Reading a nanobody interface on a bacterial tetratricopeptide repeat protein

The starting design is a nanobody (VHH) of 118 residues, and it has no reliably predicted way of sitting on its target, a bacterial tetratricopeptide repeat protein. All structures and binding outcomes described here come from computational prediction, not from measurement.

The target sequence: MLEDSTARQPLSNKEKRDLDVEIGFLEGLTKRDPQYVEALQLLGDNYTKRDRFHDGLTVDEHLSRLLPEDSMVYYNLACSYSLTDRIDESITALIKAVHLGYDDSQWMDTDPDLNNVRTDPRYQRIRRQLEVKFSSH

The starting nanobody: EVQLVESGGRLVRTGGSLRLSCAASGSTSGIQAYGWFRQAPGKEREVVALINVRSGDTWHADFVKGRFTISRDNAKNTVYLQMNSLKPEDTAVYYCAALDSSVSRIYWGQGTQVTVSS

Residues are numbered sequentially along each chain, with no antibody numbering scheme. Each variant is made from the best design so far, called the reference, and is compared with it.

1. All told, the L99F variant is predicted to bind the target more strongly. With leucine at this CDR3 position the nanobody has no settled placement, whereas Phe99 lies against target residues Phe25, Leu26, Leu29, Tyr36, Glu38, Ala39 and Leu42. This patch is mostly helical and largely hydrophobic, and a broad aromatic ring probably covers it more fully than leucine can. The variant becomes the reference.

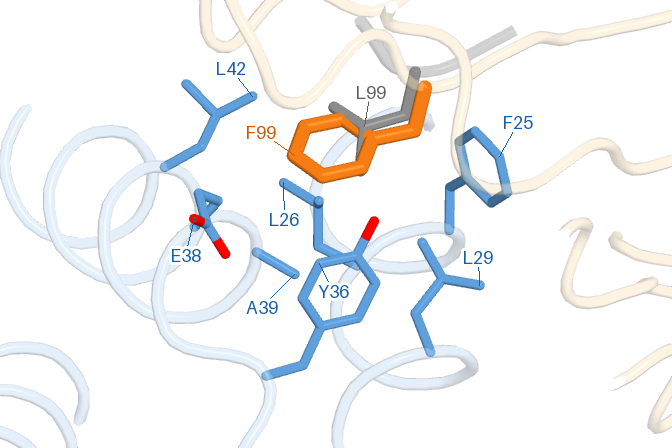
L99F among target residues Phe25, Leu26, Leu29, Tyr36 and Leu42, with the old side chain in gray, the new one in orange and the target's residues in blue. Throughout, dashed lines are the polar contacts of just the one model drawn; the text goes by what most predictions agree on, which may be fewer bonds.

2. Versus the reference, Q32M with D57Y is predicted to bind worse. In CDR1, Gln32 only grazes the target's Tyr36, while Met32 rests against it and makes a backbone hydrogen bond to it. In CDR2, position 57 hardly reaches the target's Arg32 as either aspartate or tyrosine. These contacts do not explain the decline, and neither mutation is kept.

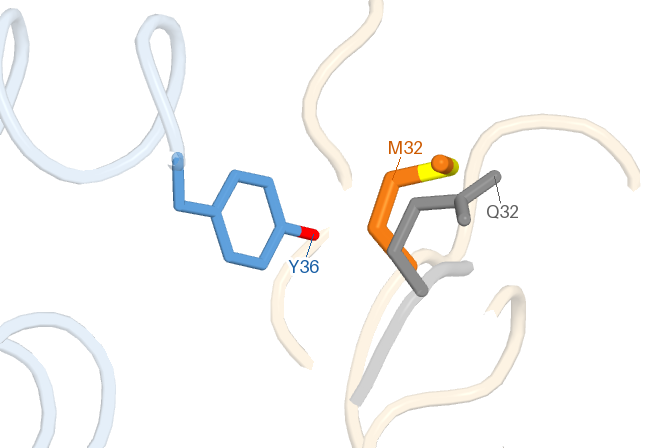
Q32M beside the target's Tyr36.

3. I106R is tried, and predicted binding drops sharply. Ile106, in CDR3, lies against the target's Glu22, Phe25, Leu26 and Leu42, but with Arg106 the nanobody can no longer be placed with confidence. Although Glu22 might seem a partner for arginine, the other neighbours are nonpolar, and burying a charge among them is probably costly. Ile106 stays.

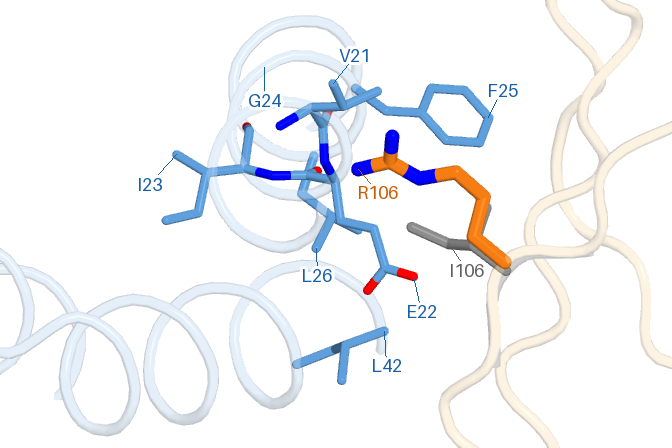
I106R laid onto the earlier design's pose, near target residues Glu22, Phe25, Leu26 and Leu42.

4. With T58Q, the binder is expected to hold the target about as tightly as before. Thr58, in CDR2, makes a backbone hydrogen bond to the target's Arg32, while Gln58 has no persistent contact. That bond therefore seems to contribute little. The reference keeps Thr58.

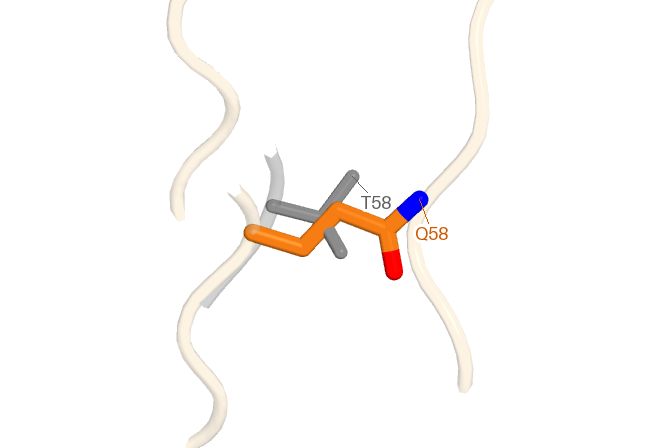
T58Q, with no target residue near enough to be drawn.

5. All told, the F99Y variant binds more weakly in the prediction. Tyrosine adds only a hydroxyl to the ring, yet the binder's well-defined seating around Phe99 gives way to an uncertain placement. A buried hydroxyl needs a hydrogen-bond partner to make up for the water it loses, and this patch may offer none in the right place. Phe99 is retained.

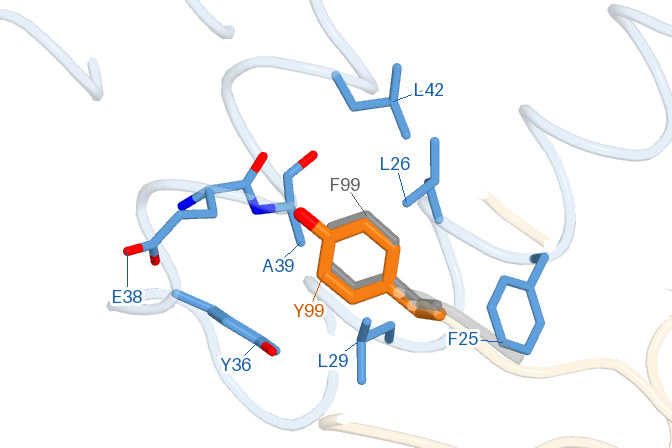
F99Y with target residues Phe25, Leu26, Leu29, Tyr36, Ala39 and Leu42.

6. Versus the reference, F99E is computed to bind far worse. The ring's packing is gone, and no dependable pose emerges. Glutamate is smaller and negatively charged, so it probably suits neither the target's hydrophobic residues nor the nearby target residue Glu38. The larger setback than with tyrosine fits a site that prefers a nonpolar ring, and the mutation is dropped.

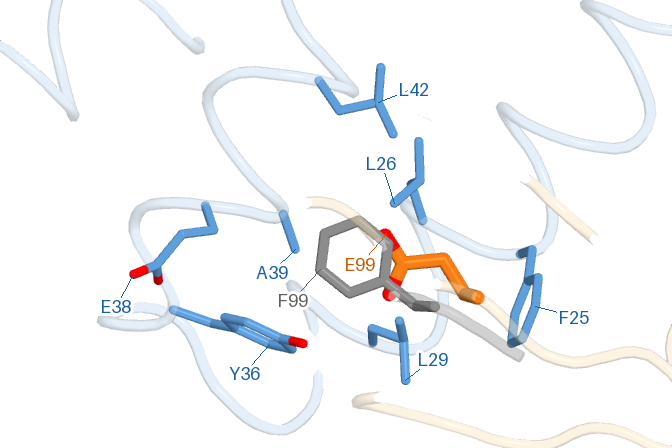
F99E with target residues Phe25, Leu26, Leu29, Tyr36, Glu38 and Leu42.

7. A33S and N52I are tried together, and modelled binding rises. In CDR1, Ser33 keeps alanine's contact with the target's Leu29 and adds a hydrogen bond to the target's Tyr36. In CDR2, Asn52 only brushes the target's Asp33, whereas Ile52 leans on the target's Arg32, whose long side chain offers some nonpolar surface. Elsewhere, binder framework residue Phe37 gains contact with the target's Val21, and binder Ser101 forms a hydrogen bond to Tyr36. Either mutation or both could account for the gain, and both pass into the reference.

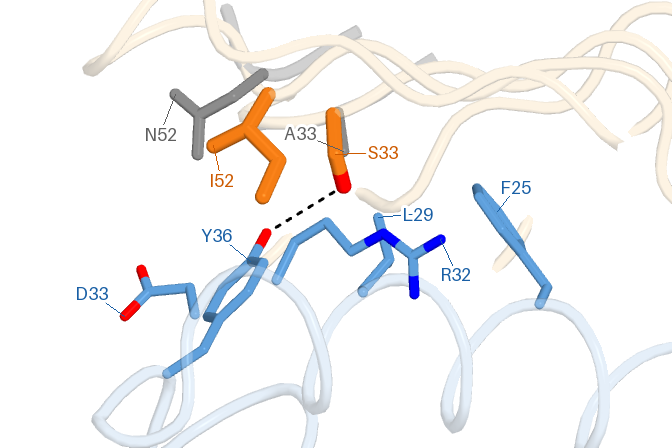
A33S and N52I with target residues Phe25, Leu29, Arg32, Asp33 and Tyr36.

8. With Q32S, the binder is predicted to grip the target more tightly. Where Gln32 scarcely meets the target's Tyr36, Ser32 hydrogen-bonds to it through both backbone and side chain. The short side chain plausibly lets CDR1 settle closer. Binder Leu50 also gains contact with the target's Leu29, and binder Ile52 with Tyr36, although binder Ser101 loses its hydrogen bond to that tyrosine. Q32S is carried forward.

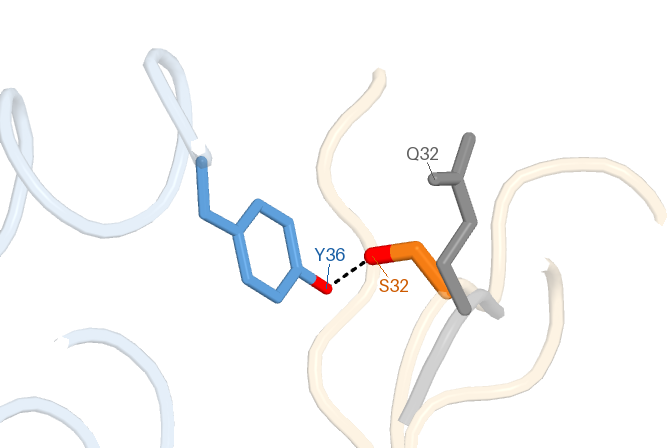
Q32S beside the target's Tyr36.

9. All told, the variant with I52V and I106P is expected to bind far more weakly. In the reference, Ile52 rests on the target's Arg32 and Tyr36, and Ile106 on the surface around the target's Phe25. The variant has no trustworthy placement. Valine shortens one side chain, while proline constrains the backbone and removes an amide hydrogen, which could distort CDR3. Proline is the more drastic change chemically, but the two effects cannot be separated here. Both isoleucines stay.

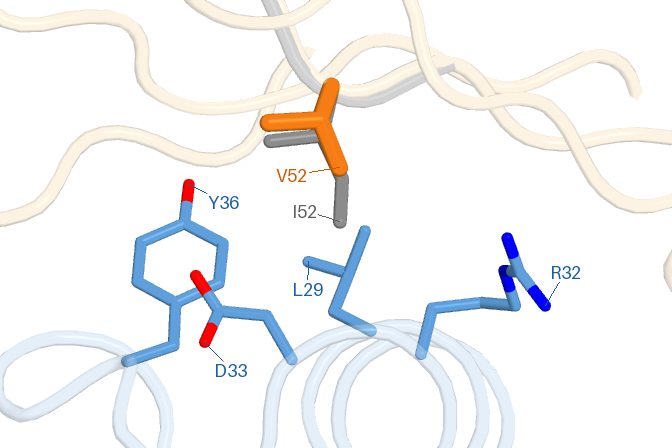
I52V laid onto the earlier design's pose, with target residues Leu29, Arg32, Asp33 and Tyr36.

10. Versus the reference, L50Y with D57Y is modelled as binding much worse. In CDR2, Tyr50 keeps leucine's contacts with the target's Phe25, Gly28 and Leu29 and adds a hydrogen bond to the backbone of that glycine. Binder Asp57, which by now forms a salt bridge with the target's Arg32, becomes a tyrosine that touches and hydrogen-bonds to the arginine. Meanwhile, binder Ser33 loses its bond to the target's Tyr36, and binder Ala97 its contact with Phe25. The lost charge pair, or displacement by the bulkier rings, may outweigh the new bonds. Neither mutation is kept.

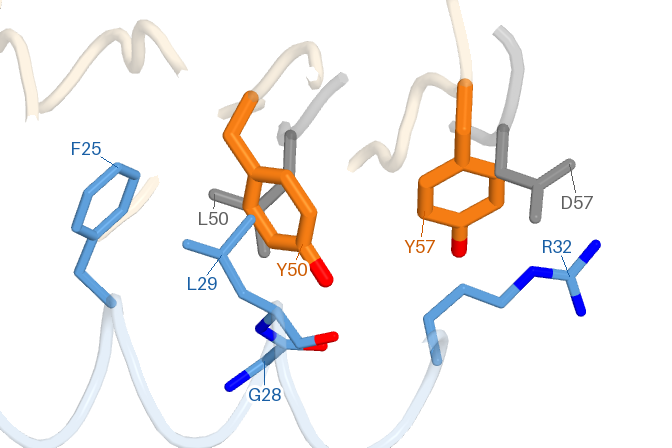
L50Y and D57Y with target residues Phe25, Gly28, Leu29 and Arg32.

11. I52G and S101D are tried together, and computed binding falls steeply. Gly52 has no side chain to replace isoleucine's packing against the target's Arg32 and Tyr36. In CDR3, Ser101 touches the target's Glu38. Asp101 keeps that contact and adds packing and a hydrogen bond with Tyr36, but it brings a negative charge close to the glutamate. Binder Ser32 loses its backbone hydrogen bond to Tyr36, binder Ser33 loses its bond there too, and binder Phe37 leaves the target's Val21. Lost packing and charge repulsion may both contribute, and the reference stands.

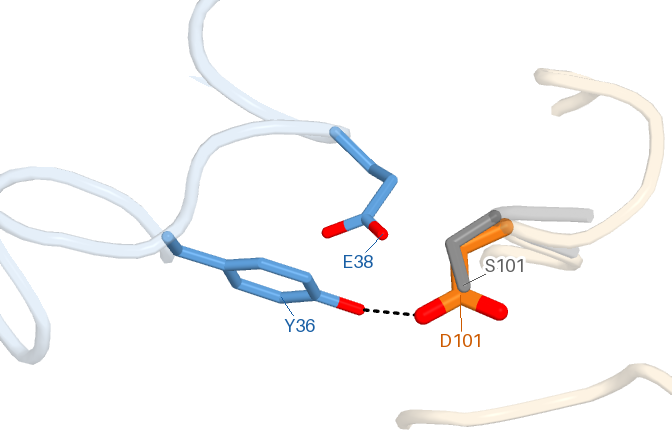
S101D beside target residues Tyr36 and Glu38.

12. With Y34L, the binder appears in the prediction to bind about as tightly. This CDR1 position makes only glancing contact with the target's Phe25 as either tyrosine or leucine, which probably explains why the ring is dispensable. The reference is unchanged.

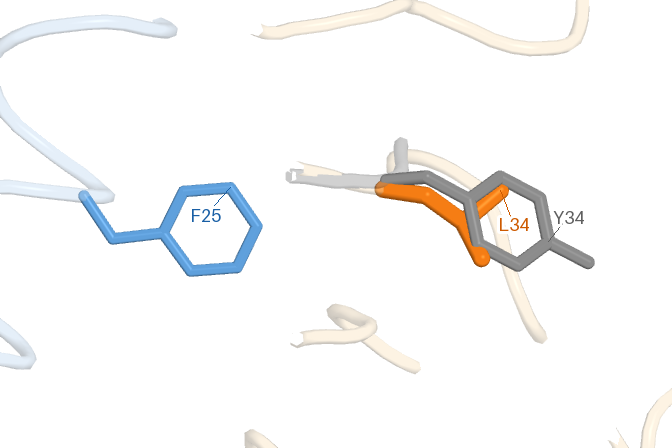
Y34L near the target's Phe25.

13. All told, the variant with S33A and F99L, which restores the starting residues at these positions, is predicted to bind more weakly. Ala33 still touches the target's Leu29 but lacks the hydroxyl that bonds to the target's Tyr36. Leu99 reaches target residues Phe25, Leu29, Tyr36 and Ala39, but gives up phenylalanine's contacts with Leu26, Glu38 and Leu42. Unlike the starting design, this variant has a defined pose, which suggests that binder Ser32 and Ile52 between them help to seat it. Ser33 and Phe99 remain.

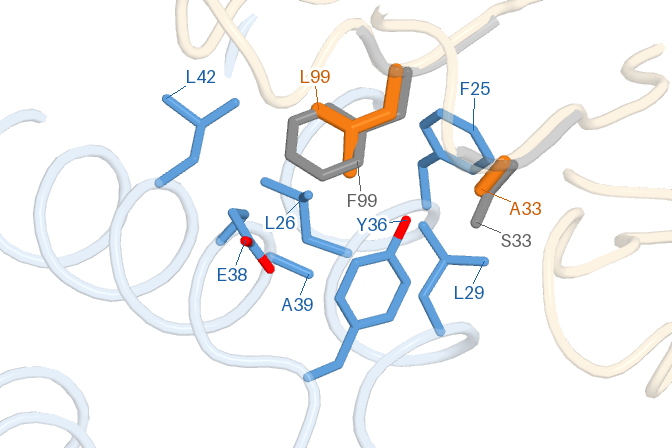
F99L and S33A with target residues Phe25, Leu26, Leu29, Tyr36, Glu38 and Leu42.

14. Versus the reference, S32N is expected to bind worse. Asn32 lies against the target's Tyr36 without serine's hydrogen bonds. Binder Leu50 also loses contact with the target's Leu29, and binder Ile52 with Tyr36, undoing the packing that arrives with Q32S. Glutamine and asparagine both fall short of serine, so polarity alone seems insufficient, and the size and reach of the side chain probably matter. Ser32 stays.

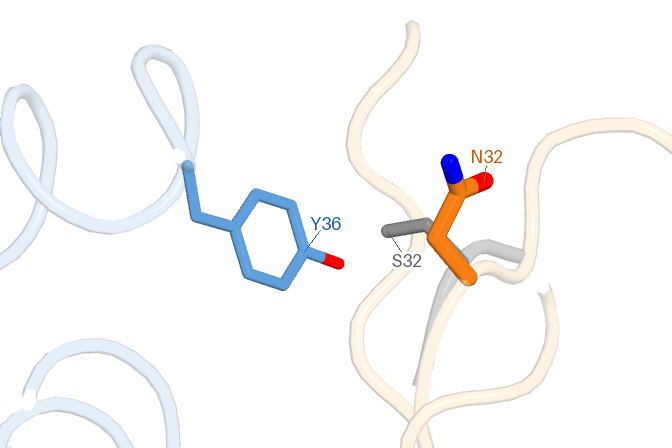
S32N beside the target's Tyr36.

15. S33L is tried, and predicted binding drops a long way. Ser33 fits against the target's Leu29 while bonding to the target's Tyr36, but with Leu33 no convincing pose is found. Alanine also lacks the hydroxyl and still allows a pose, so crowding by the larger leucine is the likelier explanation. The mutation is set aside.

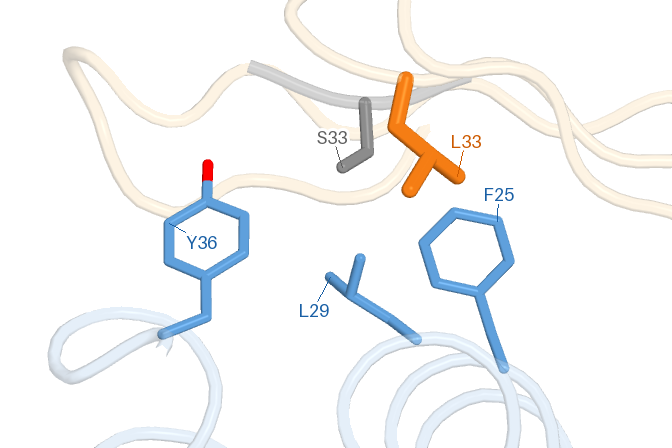
S33L with target residues Phe25, Leu29 and Tyr36.

16. With Y34N and S104L, the binder is predicted to bind more tightly. Asn34, like the tyrosine it replaces, only skims the target's Phe25. In CDR3, Ser104 has little contact with the target's Leu42, whereas Leu104 settles against the target's Glu38, perhaps along the nonpolar stem of the glutamate. The contacts point toward position 104, but no variant tests it alone, so the gain belongs to the pair. Both mutations are kept.

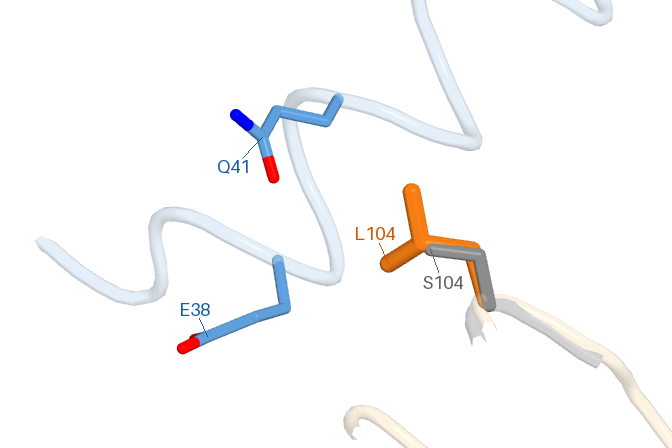
S104L beside target residues Glu38 and Gln41.

The best design overall is variant 16, which carries Q32S, A33S, Y34N, N52I, L99F and S104L. It has a confidently modelled interface and is predicted to bind far better than the starting design.

Its sequence: EVQLVESGGRLVRTGGSLRLSCAASGSTSGISSNGWFRQAPGKEREVVALIIVRSGDTWHADFVKGRFTISRDNAKNTVYLQMNSLKPEDTAVYYCAAFDSSVLRIYWGQGTQVTVSS

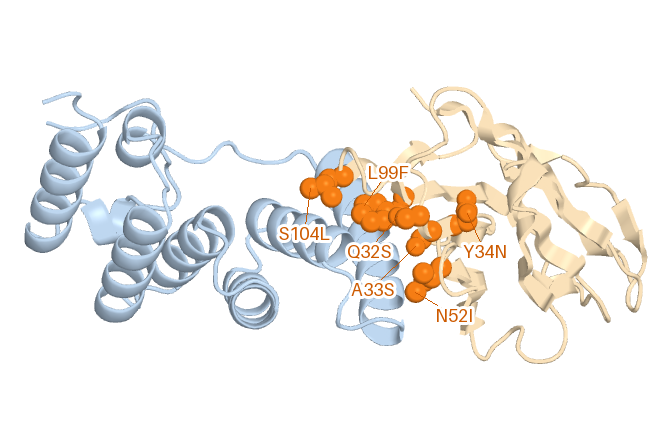
The whole final complex, with the target in pale blue, the binder in pale orange and the side chains that differ from the start as orange spheres.

The predictions favor a binder that covers the target's hydrophobic helical surface with nonpolar side chains. Binder Phe99 and Ile106 are central, sharing target residues Phe25, Leu26 and Leu42, and phenylalanine fares best of the residues tried at position 99. Around them, binder Leu50 and Ala97 meet the target's Phe25, while framework residues Phe37, Arg45 and Trp108 cover the target's Val21.

At the target's Tyr36, the predictions favor small hydrogen-bonding side chains, namely serines at binder positions 32 and 33, with Ile52 packed alongside. Binder Trp59 rests on the target's Arg32, and uncharged binder residues Ser101 and Leu104 lie against the target's Glu38. Binder positions 34 and 58 appear more tolerant.

The predictions disfavor glutamate or tyrosine at binder position 99, arginine at 106, a bulky residue at 33 and an amide side chain at 32. On the less direct evidence of paired mutations, they also count against proline at 106, a shortened side chain at 52, aspartate at 101 and tyrosines at 50 and 57. A new hydrogen bond seems to be worth little when the surrounding interface suffers for it.